# A helical minibinder along an EspA-like protein

The starting design is a 70-residue minibinder with two helices. Its first helix lies along a helical face of the target, an EspA-like secreted protein from Succinivibrio, while the second touches it more sparingly. All structures and binding outcomes here are in silico predictions, not measurements.

Target sequence: MSVTGISTSSINAIKGTEFEGMSIQMMAAMVMLEVGATKKKEAEMKISDMKAQNDKAKALNNLLDRMNAELGKYTKDEDKDKEGRGEILKKYATEAKGLGVDTSGWTIEVTIPGTSQKAVCGCNKSAEQVRAIASSIQHMAENCNSDNQTQMVKLQDFMGQYNSFVSGASDQIKNANQILQGLAKN

Starting binder: SKLEQIKKLRLAMLKYYLQPLQDILEIYELIVKVMASNEVDSKFAKEIEKLLENYRKEIAKVEKAIKKEQ

Computed backbone of the complex, before any changes:
Amino acid sequence: MSVTGISTSSINAIKGTEFEGMSIQMMAAMVMLEVGATKKKEAEMKISDMKAQNDKAKALNNLLDRMNAELGKYTKDEDKDKEGRGEILKKYATEAKGLGVDTSGWTIEVTIPGTSQKAVCGCNKSAEQVRAIASSIQHMAENCNSDNQTQMVKLQDFMGQYNSFVSGASDQIKNANQILQGLAKN
Amino acid sequence: SKLEQIKKLRLAMLKYYLQPLQDILEIYELIVKVMASNEVDSKFAKEIEKLLENYRKEIAKVEKAIKKEQ
Repeated sequence: MSVTGISTSSINAIKGTEFEGMSIQMMAAMVMLEVGATKKKEAEMKISDMKAQNDKAKALNNLLDRMNAELGKYTKDEDKDKEGRGEILKKYATEAKGLGVDTSGWTIEVTIPGTSQKAVCGCNKSAEQVRAIASSIQHMAENCNSDNQTQMVKLQDFMGQYNSFVSGASDQIKNANQILQGLAKN
Repeated sequence: SKLEQIKKLRLAMLKYYLQPLQDILEIYELIVKVMASNEVDSKFAKEIEKLLENYRKEIAKVEKAIKKEQ
């Protein structure tokens, strides 16, 4: 049975020699190292996903901070301020959508009078509606962080298993090397 | 010669011993980077830094042994 992706050059070097009895130990170690290489890739994928979620949470919080700073100008005068809030939502709608925010109702497409062309306008919002939008973005960022905490626990458990595989393979290789060192002295 | 065959096998085994140490170190370094960009528990971070130090020391020992066999 051939194990794909494992070099057999060291195992083949001892076949037919007086050291052939060690080939089984080396093959077992090579299989364990191949399993370890697969586990390394899985860990890298988990870490990459966690980094992406962390970056998303940071981007959402940065977006929220900038939006709140501008929307803060318009939270007291409900009827007077609706157009200002719409313009702010229009300003940030594309960025928010790219981060996965549901921007339905942030903008509306209208036909430019006297033409067939369309323009995008910000939708007027109450202070309560803007607070709900801000709260939604904050909860998205919190969910990214909560997902990362869950993934970190799973990664810690996975790393325990990975250490066990690597330690087993390393111990077998180390023991074989000690035997060879003893043989070289005799 | 028998001695030359033994030396070649020892070199190969040392390189195979080095590989899992390097792989584990790389993964823990990546975990530390993710933790640094998150406010992760400092006790866990200290445990990983201790593990990193131990793996680096063992890697240095193996690398020295490989150079000696070459």

Near the binder's N terminus, Ile6 and Leu9 rest against target Phe19. Midway along, binder Ile24, Ile27, Leu30 and Ile31 cover a largely hydrophobic strip that includes target Ile47, Leu155, Met159 and Tyr162, while binder Asp23 and Glu26 form salt bridges with target Lys40. Each mutant changes only the binder and is compared with its parent, the best design so far.

## The middle of the first helix

The first mutant has glutamate in place of Ile27 and histidine in place of Leu30. It is predicted to destabilize the complex greatly. In the parent, Ile27 lies against target Lys40, Ala43, Glu44 and Met159, and Leu30 against target Ile47. The mutant cannot be placed reliably, but burying polar groups here, including an acid near target Glu44, is plausibly costly.

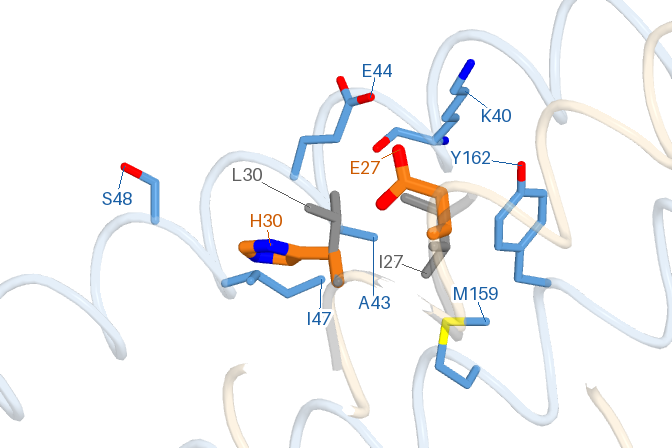
Glutamate in place of Ile27 and histidine in place of Leu30, laid onto the parent's pose, with old side chains gray, new ones orange and target residues, including Lys40, Ile47 and Met159, blue. Only one of the repeated predictions is pictured each time, with dashes for its possible hydrogen bonds; the text follows the consensus of the predictions, so the two can differ.

## The N-terminal turns and their partners along the binder

With isoleucine in place of Leu9 and tyrosine in place of Phe44, the modelled interface improves greatly. Ile9 keeps target Phe19 and Leu180 but leaves Ile14. On the second helix, Tyr44 retains target Gln156 and adds Met152, while binder Lys2 gains hydrogen bonds to the target's C-terminal backbone. Either change could be responsible, and both pass into the new parent.

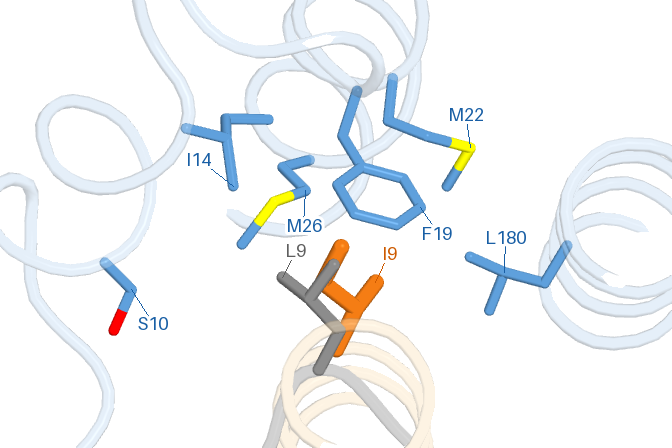
Isoleucine in place of Leu9, near target Ile14, Phe19 and Leu180.

Leucine in place of Ile9, together with valine in place of Met13, is predicted to impair binding, so the parent stays. Position 9 loses target Phe19, and Val13 trades target Ala29 for Met26 and Asn177. Binder Lys2 also loses its new hydrogen bonds. Both changes remain hydrophobic, which suggests that side-chain shape matters here.

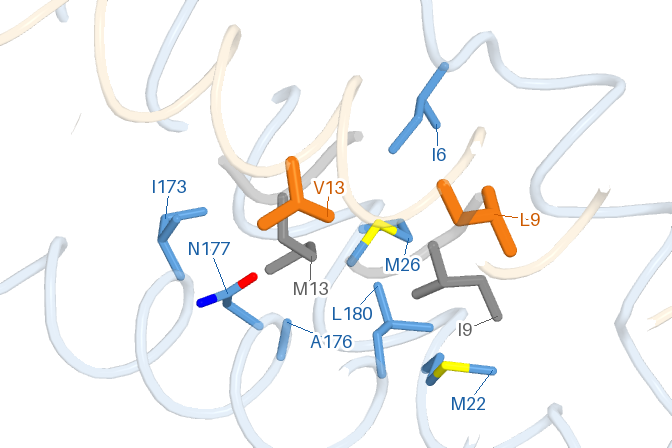
Valine in place of Met13 and leucine in place of Ile9, near target Met26, Ile173 and Leu180.

The next mutant has isoleucine in place of Ala12, glutamine in place of Tyr17, leucine in place of Pro20 and leucine in place of Val34. It is predicted to stabilize the complex. Positions that only grazed the target now engage it: Ile12 meets target Met26, Leu20 meets target Leu33, and Leu34 meets target Met50 and Lys51. Gln17 gives up target Ala169 but hydrogen bonds to Ser170.

Larger hydrophobic side chains probably fill gaps, and removing a proline may steady the helix, though no change is isolated. This mutant becomes the parent.

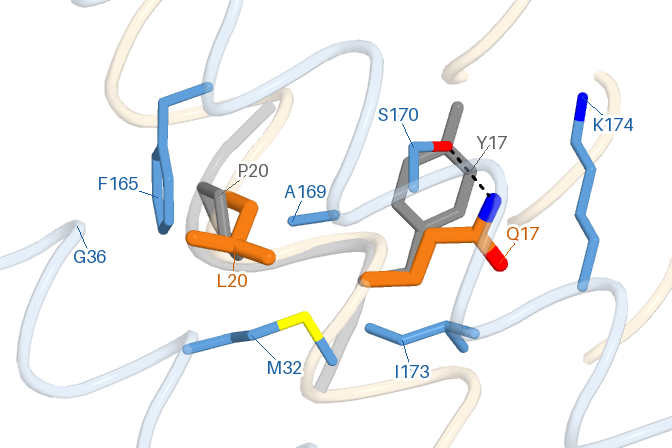
Glutamine in place of Tyr17 and leucine in place of Pro20, near target Met32, Ser170 and Ile173.

Valine in place of Leu3, tryptophan in place of Arg10, asparagine in place of Gln17 and leucine in place of Tyr55 leave predicted binding about the same, and none is kept. Trp10 still lies against target Asn177 and Gln181, and Asn17 preserves the hydrogen bond to target Ser170. Position 3 loses target Ala184 and position 55 loses target Asn163 and Val166, so those contacts seem dispensable in this combination.

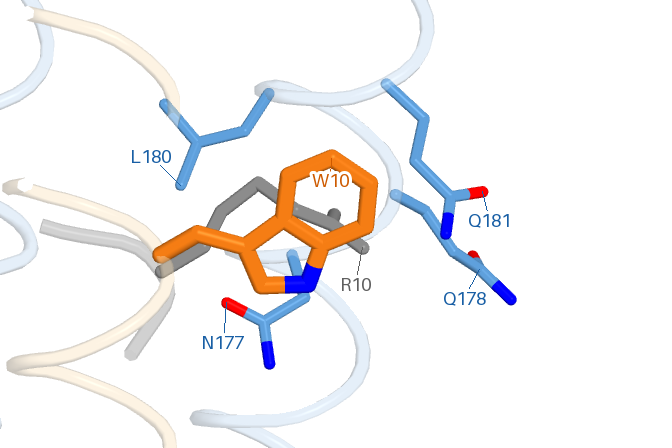
Tryptophan in place of Arg10, beside target Asn177, Leu180 and Gln181.

## Around target Lys40

With phenylalanine in place of Ile6, lysine in place of Ile9, arginine in place of Glu26 and valine in place of Ile27, the modelled interface holds level, and the parent stays. Val27 keeps target Lys40, Ala43, Met159 and Tyr162, so a smaller hydrophobic residue appears adequate. Phe6 loses target Leu180, Lys9 loses target Met22, and Arg26 forfeits the salt bridge to target Lys40, at no evident net cost.

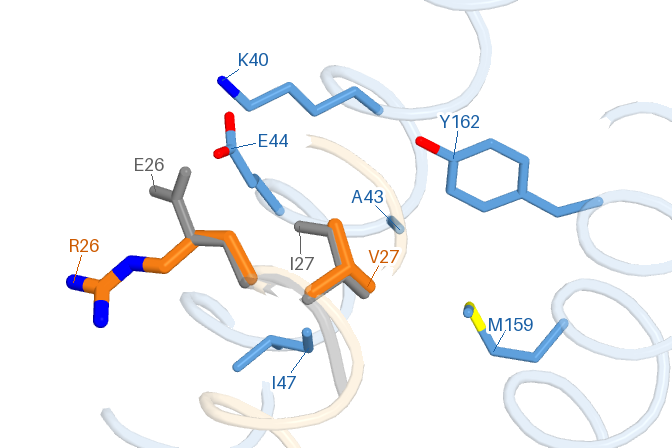
Valine in place of Ile27 and arginine in place of Glu26, near target Lys40, Glu44 and Tyr162.

Another mutant carries glutamine in place of Leu20, leucine in place of Ile24, and glutamate in place of both Ile27 and Leu30. The modelled interface deteriorates sharply. The binder shifts, and positions 24 and 27 both leave target Met159. Glu27 hydrogen bonds to target Tyr162, while Glu30 abandons target Ile47 for a salt bridge with Lys40. These polar contacts apparently cannot repay the lost hydrophobic packing.

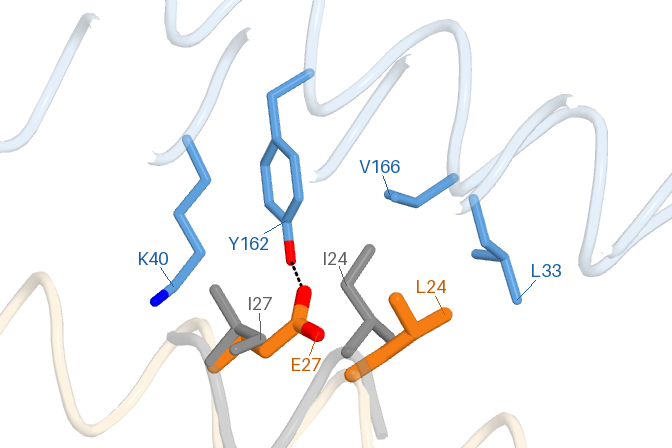
Glutamate in place of Ile27 and leucine in place of Ile24, with the parent laid onto the new pose, near target Leu33, Lys40, Tyr162 and Val166.

## The target's C-terminal stretch

Methionine in place of Ile6 and phenylalanine in place of Arg10 make little difference to predicted binding and are not carried forward. Met6 retains target Leu180 and Ala184. Phe10 cannot make arginine's hydrogen bond to the backbone of target Asn177, but it still rests on that residue and target Leu180, which may suffice.

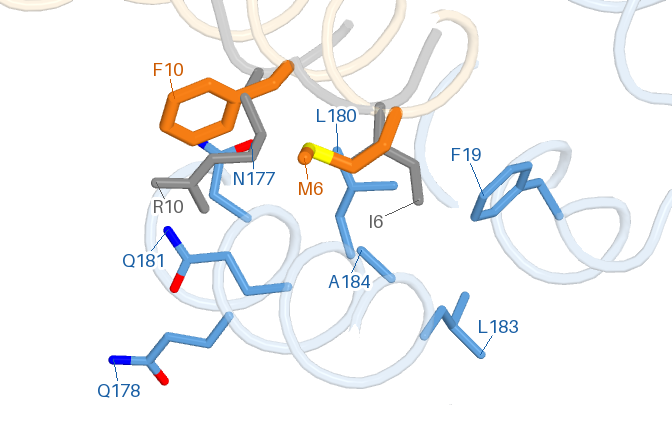
Methionine in place of Ile6 and phenylalanine in place of Arg10, near target Asn177, Leu180 and Ala184.

With tyrosine in place of Arg10 and phenylalanine in place of Leu34, the complex is predicted to be about as stable as before, and the parent remains. Tyr10 hydrogen bonds to target Gln181. Phe34 keeps target Met50 and Lys51 and adds Met152, but binder Leu30 loses target Ile47, so gains and losses may cancel.

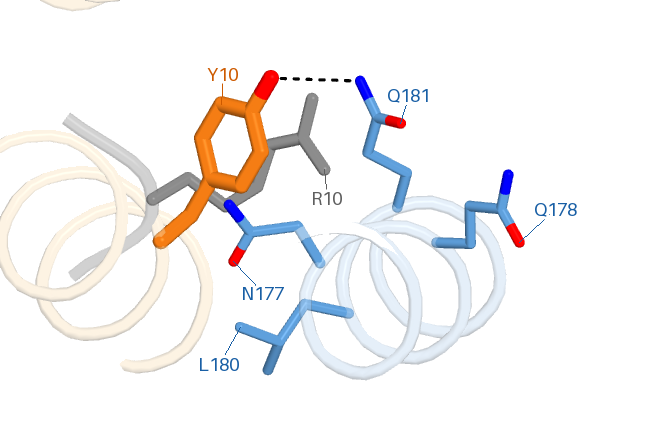
Tyrosine in place of Arg10, beside target Asn177 and Gln181.

## Along the face of the first helix

Phenylalanine in place of Leu20, glutamine in place of Tyr28, phenylalanine in place of Ile31 and aspartate in place of Leu34 are together predicted to destabilize the complex. Phe20 reaches further, to target Met32, Phe165, Ala169 and Ile173, and Gln28 hydrogen bonds to target Asn163. However, Phe31 leaves target Ile47, and Asp34 leaves target Met50 and Lys51 to sit against that isoleucine. A charge on this hydrophobic surface may outweigh the added contacts.

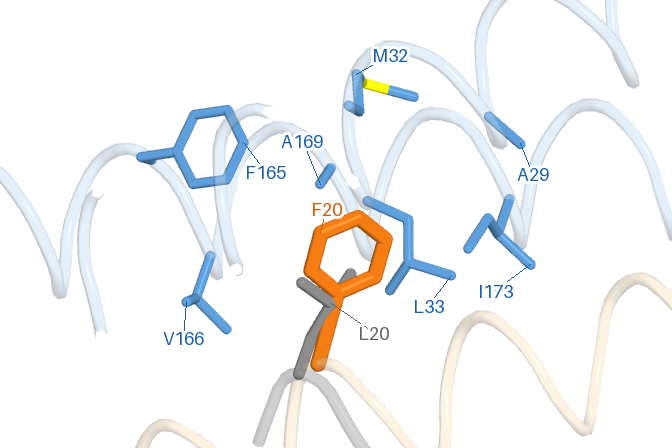
Phenylalanine in place of Leu20, among target Met32, Leu33, Phe165 and Ala169.

A mutant with leucine in place of Ile6, phenylalanine in place of Met13, lysine in place of Asp23 and glutamate in place of Leu30 is predicted to impair binding severely. Lys23 loses the salt bridge to target Lys40, and Glu30 hardly reaches target Ile47. Phe13 moves from target Gln25, Ala29 and Ile173 to Met22, Met26, Ala176 and Leu180, while Leu6 trades target Leu180 for Phe19. The new charges are plausible culprits, though the ring could contribute.

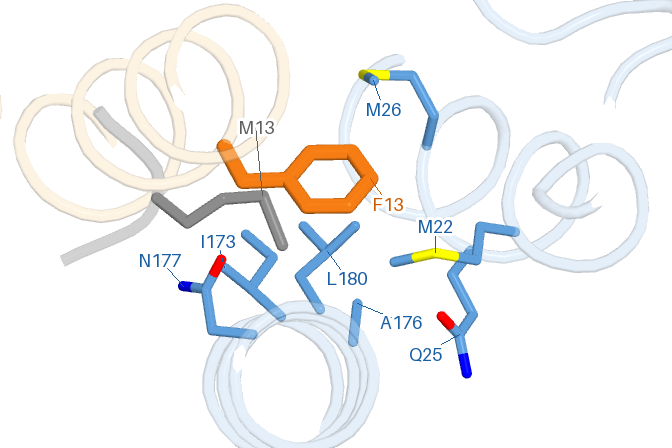
Phenylalanine in place of Met13, near target Met22, Met26, Ala176 and Leu180.

Given leucine in place of Ile12, phenylalanine in place of Ile24, glutamine in place of Leu34 and histidine in place of Tyr55, the modelled interface deteriorates. Phe24 keeps the same target neighbours, and His55 keeps the hydrogen bond to target Asn163 but loses Val166. Leu12 now only brushes target Met26, as Gln34 does target Met50 and Lys51. This looser packing may explain the decline.

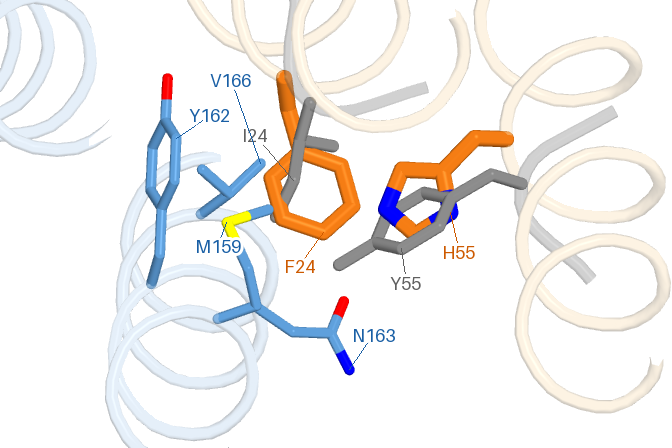
Phenylalanine in place of Ile24 and histidine in place of Tyr55, near target Met159, Tyr162, Asn163 and Val166.

Leucine in place of both Ile6 and Ile12, glutamine in place of Glu26 and glutamate in place of Asn38 leave predicted binding essentially unchanged, so the parent stands. Leu6 again finds target Phe19, and here Leu12 holds target Met26, suggesting that neither leucine is harmful in itself. Gln26 swaps the salt bridge with target Lys40 for a hydrogen bond, while Glu38 touches target Asn54 without the former hydrogen bond.

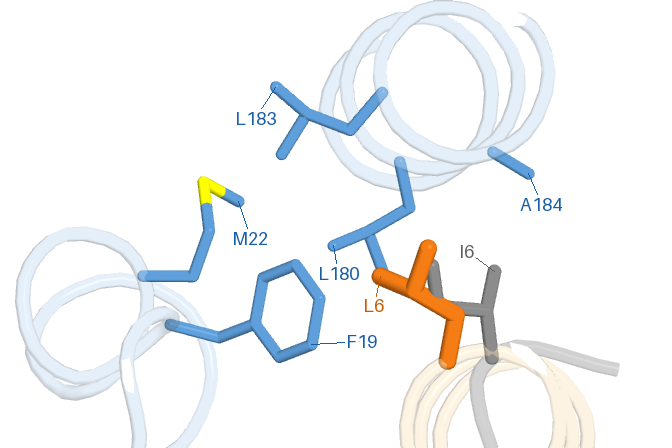
Leucine in place of Ile6, near target Phe19, Leu183 and Ala184.

## Where both helices meet the target

The next mutant combines glutamate in place of Arg10, valine in place of Leu21, tyrosine in place of Ile31 and proline in place of Glu58. It is predicted to destabilize the complex greatly. No dependable arrangement emerges, so only the parent's contacts offer clues. Ile31 nestles among target Ile47, Leu155 and Met159, where tyrosine may be too bulky or polar. Proline also removes the salt bridge from position 58 to target Lys174, and the acid at 10 may contribute.

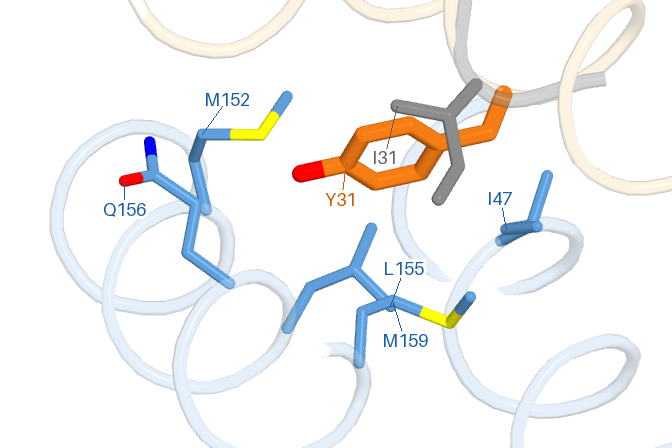
Tyrosine in place of Ile31, laid onto the parent's pose, near target Ile47, Leu155 and Met159.

With leucine in place of both Met13 and Tyr28, isoleucine in place of Tyr44 and proline in place of Glu58, the modelled interface is on a par with the parent's, and nothing is adopted. Leu13 moves to target Ala176 and Asn177, Leu28 keeps target Met159, and Ile44 keeps target Met152 and Gln156. Pro58 is tolerated despite the lost salt bridge, so it probably does not explain the previous result alone.

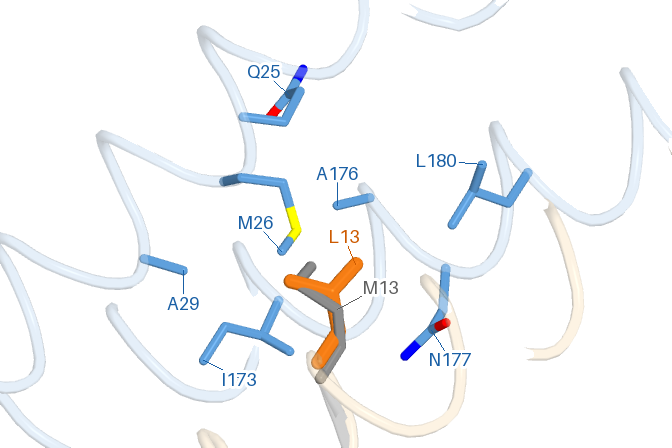
Leucine in place of Met13, near target Ala29, Ile173, Ala176 and Asn177.

## The edges of the interface

Phenylalanine in place of Arg10 and glutamine in place of Leu21 have little effect on predicted binding and are not kept. Phe10 again lies on target Asn177 and Leu180. Position 21 only skims target Val166 and Ser170 with either side chain, which may be why it accepts a polar residue.

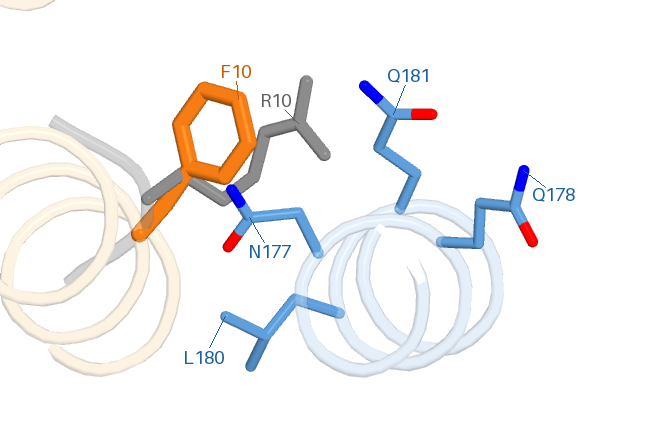
Phenylalanine in place of Arg10, beside target Asn177 and Leu180.

Valine in place of Ile9 and aspartate in place of Glu26 leave the modelled interface much as it is, and the parent stays. Val9 still reaches target Met22 and Met26. The shorter Asp26 loses target Lys40 but also escapes the like charge of target Glu44, possibly an even trade.

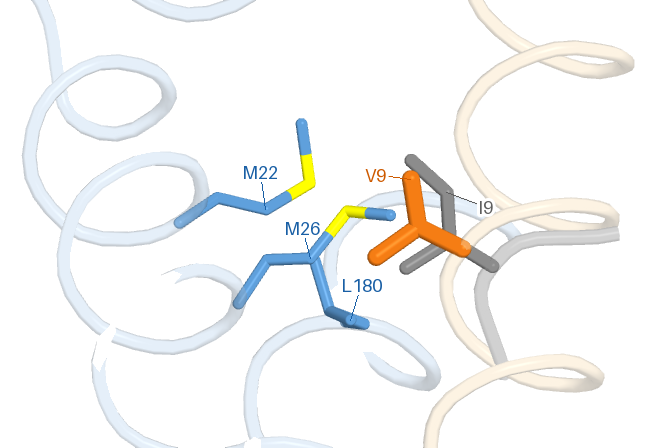
Valine in place of Ile9, near target Met22, Met26 and Leu180.

## The whole interface

The best design carries Ile9, Ile12, Gln17, Leu20, Leu34 and Tyr44. It is predicted to bind far better than the start, and its interface is modelled with confidence.

Final binder: SKLEQIKKIRLIMLKYQLQLLQDILEIYELIVKLMASNEVDSKYAKEIEKLLENYRKEIAKVEKAIKKEQ

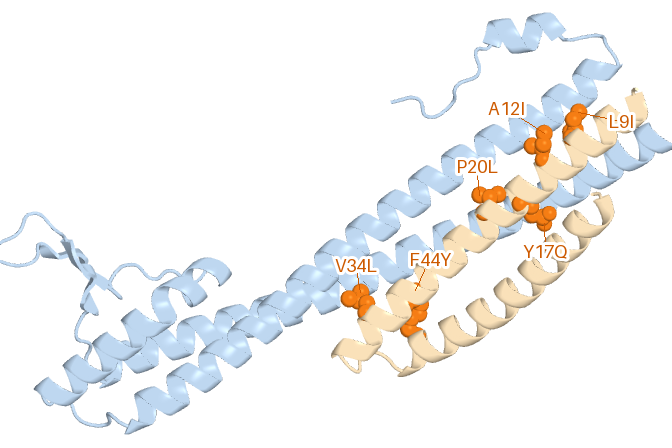
The final complex, with the target pale blue, the binder pale orange and side chains that differ from the start as orange spheres.

The predictions favor a long helix with aliphatic residues at binder positions 24, 27, 30 and 31, covering the strip around target Ile47 and Met159. Hydrophobic residues at 12, 20, 34 and 44 extend that packing to target Met26, Leu33, Met50 and Met152. Alongside them, an amide at 17 suits target Ser170 and an acid at 23 suits target Lys40. Binder positions 6, 10 and 26 accept several substitutes without predicted gain.

Because the changes come in groups, the warnings are inferences. The predictions disfavor polar or charged residues at binder positions 27, 30 and 34, aromatic rings at 31 and lysine at 23. Above all, they favor keeping the central packing intact over trading it for new hydrogen bonds or salt bridges.